The target is a plasmid stabilization protein from Hyphomicrobiales.

Target sequence: MRSIRVSRTFNDQLNALLAYGEERFGRAVAEEKKTLVYAIIRDHLAWFPASHIRDPELGLHFYPVTHTPFTLVYDFDEAELRIHFVLHQRADRGSLDPGDVAW

Starting nanobody, numbered sequentially rather than by an antibody scheme: QVQLVESGGGSVQAGGSLRLSCAASGVTGSIHAMGWFRQAPGKQREFVAAIKVAVGSTYYADSVKGRFTITRDNAKNTMYLQMDSLKPEDTAVYYCNARIELNPFRYKSYWGQGTQVTVSS

The predicted pose of the binder on its target:
């Protein structure tokens, strides 16, 4: 099994997205989306991290989480899965700076 | 120091059974998952079975489904692999693996030294 790191930036972004979702759609919906995001990280990407699109300019993978409006931004090697960011699917990806990640 | 110690390896004839054990010690965080991987000579290490500790869910490679059973004794931090209907293709070094939550941002993977399983025709 790969080791897993999630960035502090990812954690802050996810908390902000879930807080907005809770205010608009209620707590039960927000908790369900949180559960789906962590399940994808721990149970899918940790095993099959190459299963989706890599952006060659950024050197990062983008994985849209089914049944959520969220996209995970990550990299990996044989030993470790590293989650950098989580974005809303409507976010402007052109403004994404890989250097903005805090670990 | 986290240590994983495998035991129960050995030689058996095809159709036989073995039970592997993995004892975890020195764990200061919570164990998120434990599992077994194997490596035959000249091949890449491959997944065999895993158990998610909190919910008890189990997962198996297709090649071992119905023949192998993974279990865990929570009180002893010990995981077992019951291997039945063994085939020569199951011959490999078997590695215990654990993913341990050190903090909310980091899950670290640890490996045992391995135990040899040999299945002869």

All structures and outcomes here are computed predictions, with no experimental confirmation.

## Mutant 1: K52L, F105L, R106Y

In the binder's CDR2, Lys52 forms a salt bridge with target Asp43. In CDR3, Phe105 pairs backbones with target Val6 and contacts Val6, Arg8 and Asn11, while Arg106 sits near target Arg5.

The mutant is predicted to perform far better than the starting design and becomes the parent for further mutations. Leu52 still touches Asp43, Leu105 keeps the phenylalanine's contacts, and Tyr106 lies against Arg5. Replacing charge repulsion with aromatic packing plausibly helps, though no mutation is tested alone.

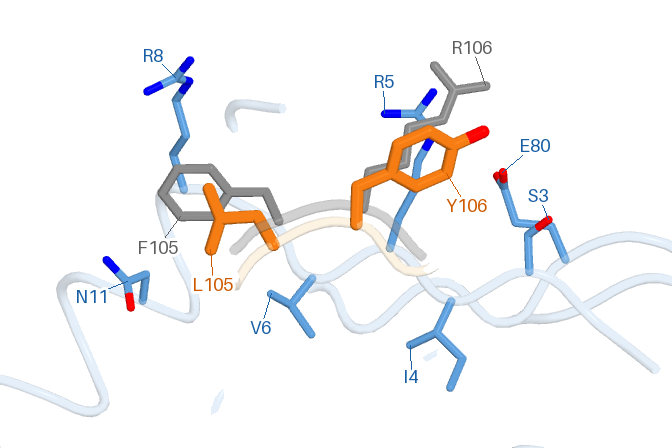
F105L and R106Y near target Arg5, Val6, Arg8 and Asn11, with old side chains gray, new ones orange and target residues blue. Here and below, any dashes link polar atoms that lie close in one sampled model; the discussion ignores those that don't recur across predictions.

## Mutant 2: P104V, S109T

In CDR3, Pro104 grazes target Val6 and Tyr38, and Ser109 hydrogen-bonds to the target's Met1 backbone and Ser3.

Judged against the parent, the pair confers greatly diminished predicted binding. No reliable complex emerges. Losing proline's rigidity or crowding position 109 with a branched side chain could be responsible.

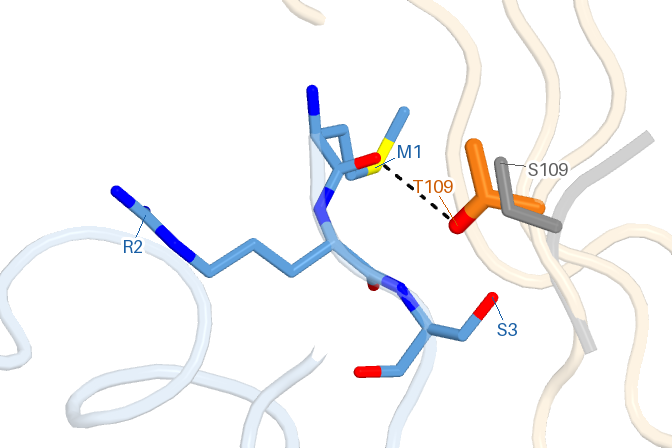
S109T beside target Met1, Arg2 and Ser3.

## Mutant 3: L52K, R99I, K108Y

Binder Leu52 rests on target Asp43. In CDR3, Arg99 lies across target Met1 and Ile4 and hydrogen-bonds to the Arg2 backbone, while Lys108 only brushes target Ser3.

Placed in the parent, these mutations shift modelled binding sharply for the worse, and the binder's position becomes uncertain. Restoring Lys52 may undo some of the earlier gain, but either CDR3 change could also matter.

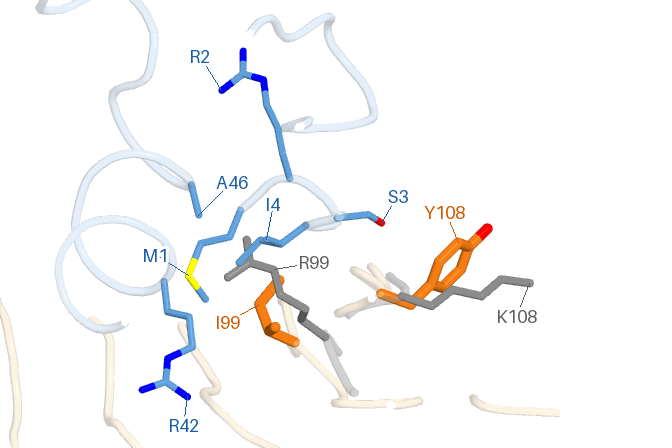
R99I and K108Y near target Met1 through Ile4.

## Mutant 4: R99L, Y106E

The binder's Arg99 covers target Met1 and Ile4, and its Tyr106 leans on target Arg5.

The computed effect on target engagement is a large reduction, with no dependable structure to inspect. Glutamate might be expected to attract Arg5, but any attraction apparently fails to offset losing the ring, Arg99 or both.

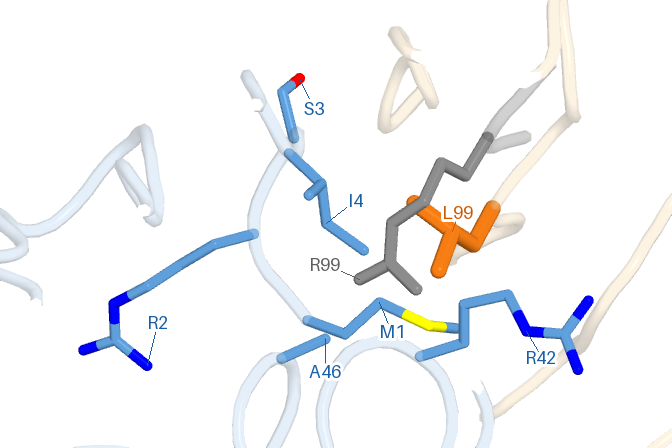
R99L among target Met1, Arg2 and Ile4.

## Mutant 5: H32Q, L52P, R99L

His32, in CDR1, contacts target Arg42. Binder Leu52 meets target Asp43, and binder Arg99 holds the target's N-terminal segment.

Predicted affinity stands about level with that of the parent, which is retained. Gln32 hydrogen-bonds to Arg42, Pro52 touches Asp43, and Leu99 covers Met1 and Ile4 without the bond to Arg2. Leucine at 99 is therefore tolerable in this company, perhaps because the new bond compensates for the lost one.

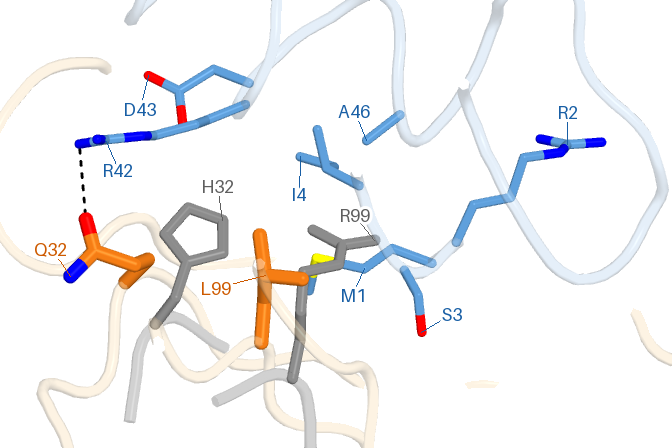
R99L and H32Q with target Met1, Ile4, Arg42 and Asp43.

## Mutant 6: L52V, Y106D, S109F

Binder Leu52, Tyr106 and Ser109 sit against target Asp43, Arg5 and Ser3, respectively.

This variant is predicted to perform far worse than the parent and cannot be placed with confidence. Phenylalanine may be too bulky for the serine's site, and again an acid opposite Arg5 brings no evident rescue.

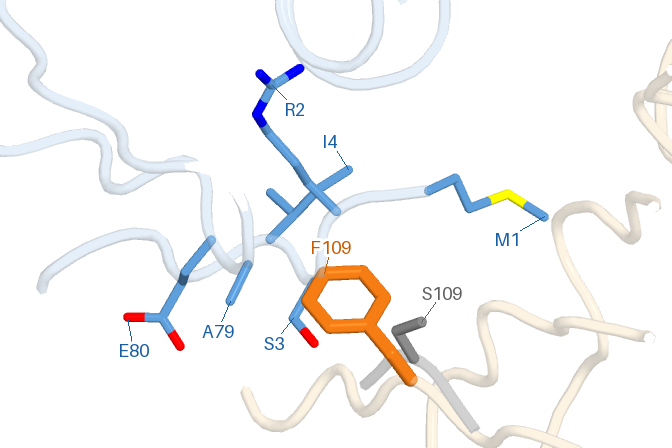
S109F overlaid on the parent's pose, near target Met1, Ser3 and Glu80.

## Mutant 7: R99Y, L105M

Binder Arg99 bonds to the backbone of target Arg2, while binder Leu105 nestles among target Val6, Arg8 and Asn11.

Together, the mutations confer much weaker predicted binding than the parent's. The geometry is unresolved, but a rigid ring may fit poorly at 99, or flexible methionine may anchor the loop less well.

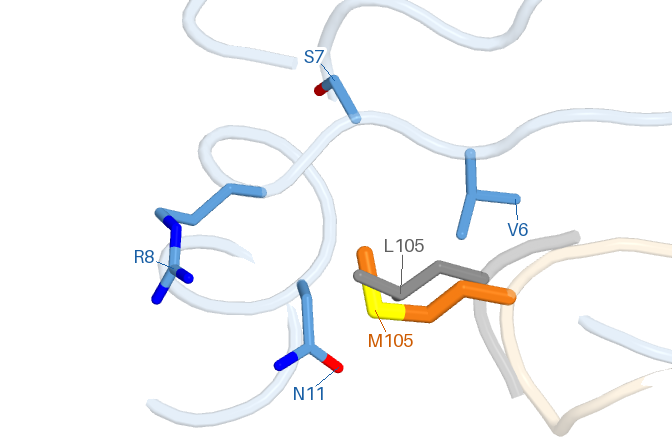
L105M beside target Val6, Arg8 and Asn11.

## Mutant 8: R99L, S109A

The side chains of binder Arg99 and Ser109 hydrogen-bond to the target backbone, at Arg2 and Met1 respectively.

Introduced into the parent, the pair shifts computed binding unfavorably. Leu99 still contacts target Met1 and Ile4, and Ala109 touches target Arg2 and Ser3, keeping its backbone bond to Ser3. Both side-chain hydrogen bonds are gone, and packing apparently does not make up the difference.

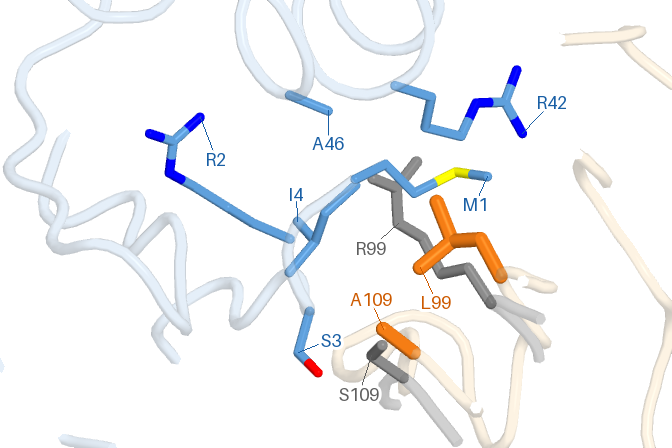
R99L and S109A along target Met1 through Ile4.

## Mutant 9: A33G, S109A

Ala33, in CDR1, touches target Met1, whose backbone accepts a hydrogen bond from binder Ser109.

Modelled engagement is comparable to that of the parent, which stays in place. Gly33 scarcely reaches Met1, and Ala109 keeps its packing and backbone bond with target Ser3. The serine hydroxyl looks dispensable, making R99L the likelier liability in mutant 8.

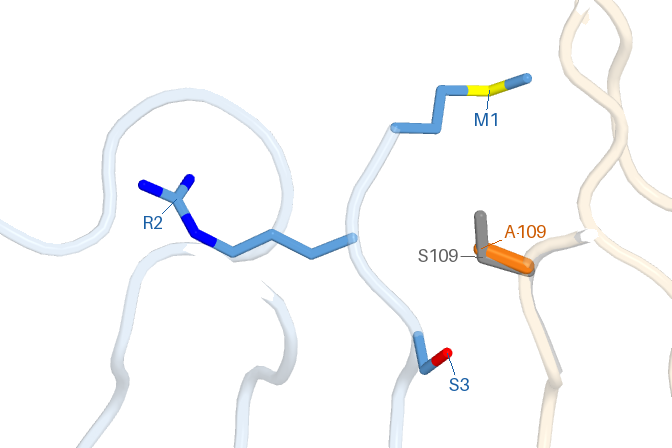
S109A next to target Met1, Arg2 and Ser3.

## Mutant 10: A33I, N97M

Binder Ala33 and CDR3 residue Asn97 both contact target Met1, and Asn97 also hydrogen-bonds to its backbone.

Expected affinity falls far below the parent's, and no trustworthy arrangement is found. Two larger side chains may fill the space that Met1 needs.

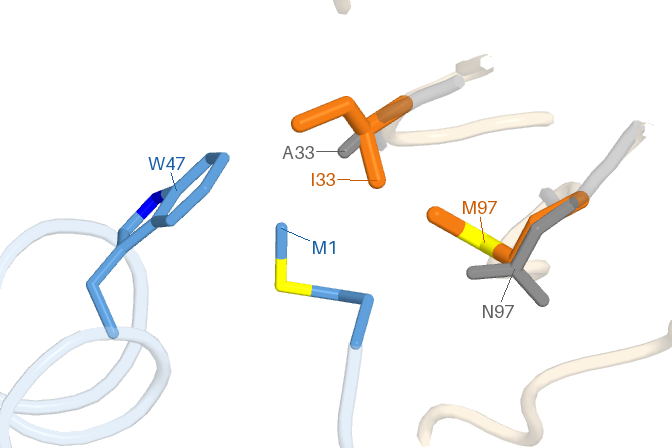
A33I and N97M around target Met1 and Trp47.

## Mutant 11: G35L, R99G

Gly35, in CDR1, makes only glancing contact with target Met1, whereas binder Arg99 lies against it.

The mutant performs far worse than the parent in the prediction. Leu35 reaches target Met1 and Trp47, but Gly99 hardly meets Met1, and binder Ala33, Phe37 and Asn97 lose their packing against it. New contacts appear, including binder His32 with Met1, suggesting that the methionine is displaced from its pocket. Gaining contacts need not improve a fit.

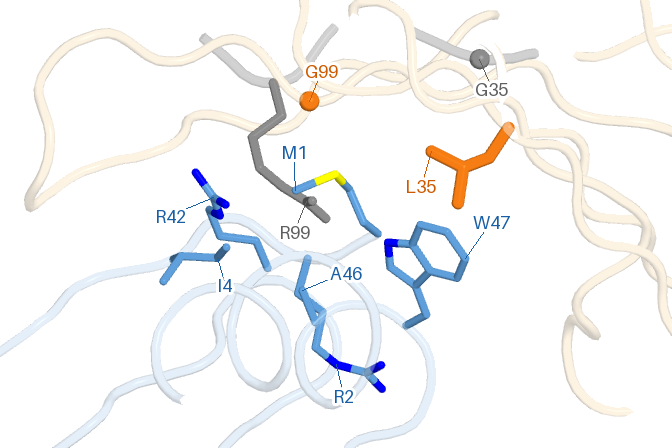
R99G and G35L near target Met1, Ile4 and Trp47.

## Mutant 12: A50L, P104W

Ala50, in CDR2, abuts target Trp47, and binder Pro104 skims target Val6 and Tyr38.

Relative to the parent, these mutations confer severely reduced predicted binding. Without a credible complex the cause is open, although both add bulk and one removes a proline that may shape CDR3.

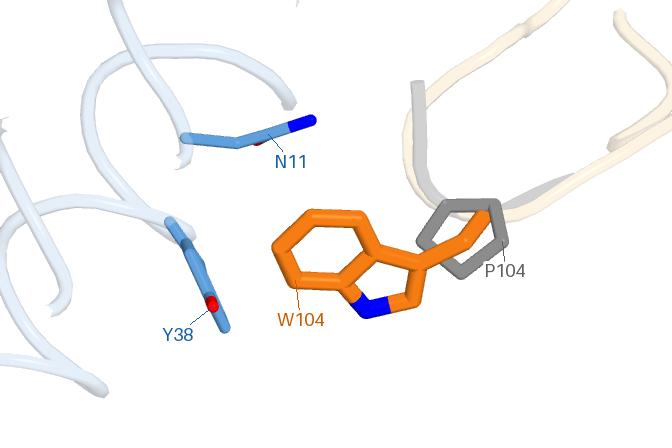
P104W near target Asn11 and Tyr38.

## Mutant 13: L52Y, Y106W, Y107H

Binder Leu52 and Tyr106 contact target Asp43 and Arg5, respectively. Tyr107, in CDR3, pairs backbones with target Ile4, lies against Ile4 and Arg42, and hydrogen-bonds to that arginine.

In the parent, the three changes move modelled binding downward. Tyr52 adds a hydrogen bond to target Trp47 and Trp106 stays on Arg5, but His107 retains only the backbone pairing. The smaller, more polar ring's lost contacts are a likely cause.

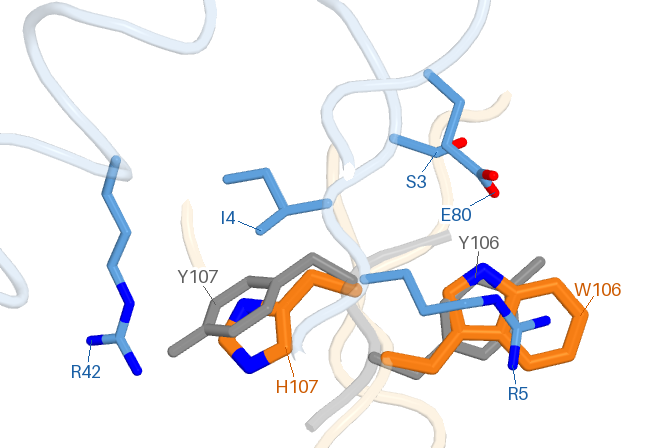
Y107H and Y106W with target Ile4, Arg5 and Arg42.

## Mutant 14: G35R, A50V

Binder Gly35 is at the fringe of target Met1, and binder Ala50 rests against target Trp47.

Predicted engagement drops steeply from the parent's, leaving no well-defined binding mode. As in mutants 10 to 12, small residues facing Met1 or Trp47 are enlarged, so crowding is plausible.

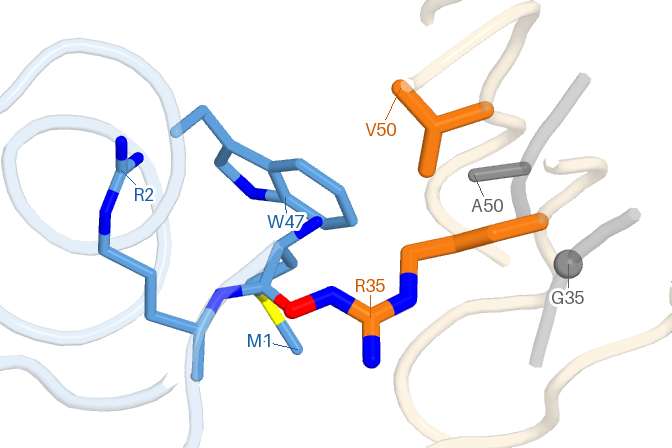
G35R and A50V near target Met1, Arg2 and Trp47.

## Mutant 15: H32Y, N97V

Binder His32 touches target Arg42, while binder Asn97 contacts target Met1 and bonds to its backbone.

Computed affinity stands above the parent's, so this mutant becomes the parent. Tyr32 both contacts and hydrogen-bonds to Arg42, and Val97 stays against Met1 without the bond. Binder Leu52 now reaches target Trp47, and binder Ser109 trades packing on target Ser3 for bonds to the Arg2 and Ser3 backbones. Compact, nonpolar valine may suit methionine, and tyrosine's reach may suit Arg42, but their contributions cannot be separated.

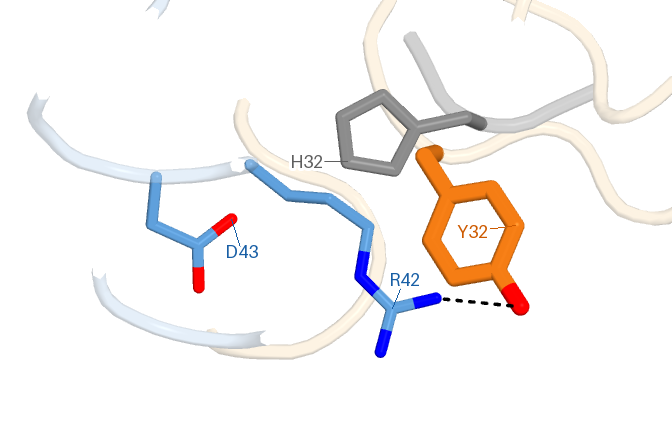
H32Y beside target Arg42 and Asp43.

## Mutant 16: R99L, P104E, Y107F

Binder Arg99 bonds to target Arg2, binder Pro104 lightly touches target Val6, and binder Tyr107 bonds to target Arg42.

This variant is predicted to perform far worse than the new parent. Leu99 and Phe107 preserve their packing but lose those bonds, and Glu104 only brushes target Val6 and Asn11. Binder Ala33 and Leu52 also lose their packing on target Met1 and Trp47, hinting at a shifted fit.

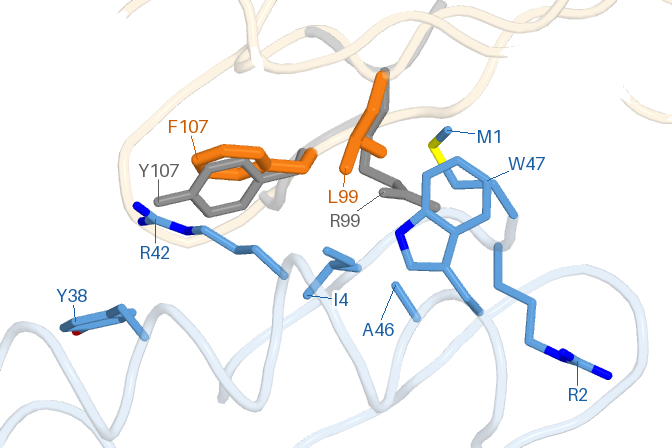
R99L and Y107F among target Met1, Ile4, Tyr38 and Arg42.

## Mutant 17: R99L, Y107F

Binder Arg99 and Tyr107 both contact target Ile4, and bond to target Arg2 and Arg42 respectively.

Against the parent, the pair confers diminished predicted binding. Leu99 now covers only target Met1, while Phe107 stays on Ile4 and Arg42. The loss is milder than in mutant 16, which differs only by P104E. That mutation is thus costly in this background, probably because proline supports the loop's shape.

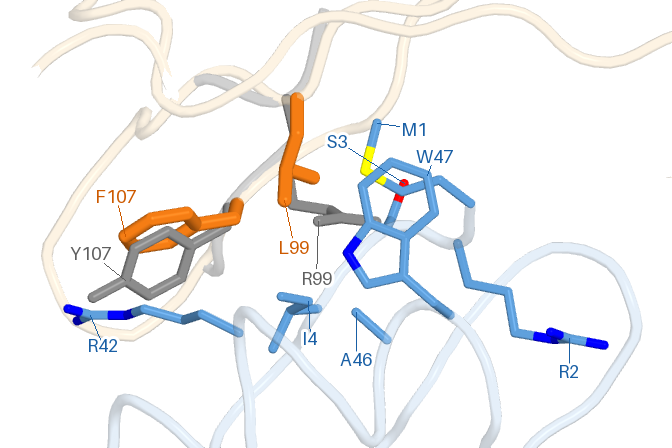
R99L and Y107F near target Met1, Arg2, Ile4 and Arg42.

## Mutant 18: Y107F, S109A

Both mutations remove a binder hydroxyl. That of Tyr107 bonds to target Arg42, and that of Ser109 to the target backbone from Met1 to Ser3.

Placed in the parent, they shift predicted binding favorably and are kept. Phe107 retains its packing and backbone pairing with target Ile4, and Ala109 its backbone bond to Ser3. The contacts do not explain the gain, though hydroxyls can cost more to remove from water than their bonds repay. Since mutant 17 shares Y107F, suspicion there again falls on R99L.

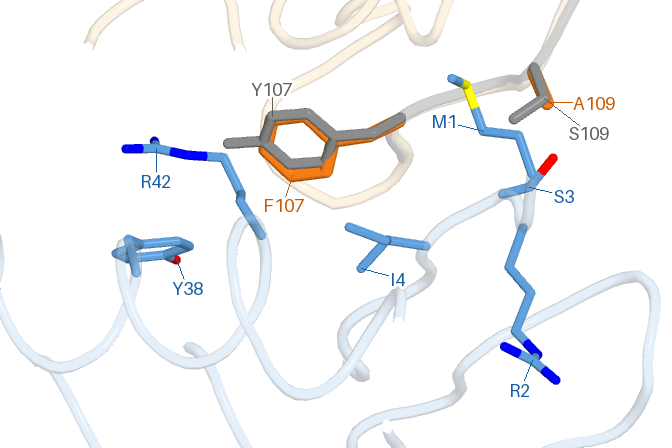
Y107F and S109A with target Met1, Ser3, Ile4 and Arg42.

## The resulting design

The best design carries H32Y, K52L, N97V, F105L, R106Y, Y107F and S109A. It is predicted to bind far better than the starting nanobody, with a confidently modelled interface.

Final sequence: QVQLVESGGGSVQAGGSLRLSCAASGVTGSIYAMGWFRQAPGKQREFVAAILVAVGSTYYADSVKGRFTITRDNAKNTMYLQMDSLKPEDTAVYYCVARIELNPLYFKAYWGQGTQVTVSS

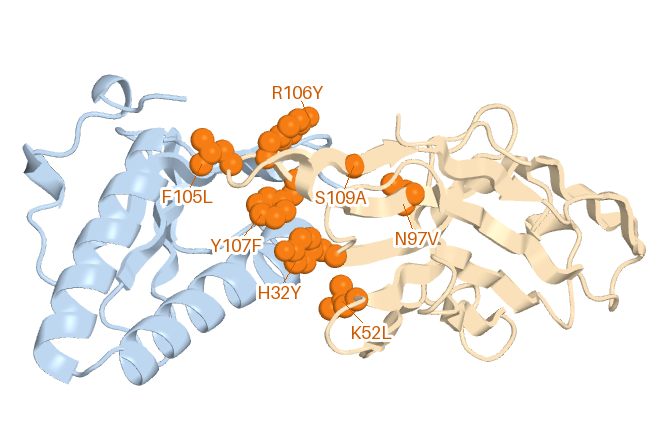
The whole final complex, with the target pale blue, the binder pale orange and side chains that differ from the start as orange spheres.

The predictions favor a CDR3 that runs along the target's first strand, with backbone bonds from binder positions 105, 107 and 109 to target Val6, Ile4 and Ser3. The preferred combination has leucine at 105, tyrosine at 106 against target Arg5, phenylalanine at 107 over Ile4, and a small alanine at 109. Binder Pro104 is worth keeping, as is Arg99, which offers both packing and a bond to the target backbone.

Around target Met1 and Trp47, they favor small binder residues at 33, 35 and 50 and nonpolar valine at 97, alongside framework Phe37 and Phe47. Facing the target's Arg42 and Asp43, they favor tyrosine at 32 and leucine at 52.

The changes to avoid are added bulk at binder positions 33, 35, 50 or 109, a charge of either sign at 106, histidine at 107, and replacement of Pro104. Because the mutations come in groups, these preferences are firmer for the combinations than for any single residue.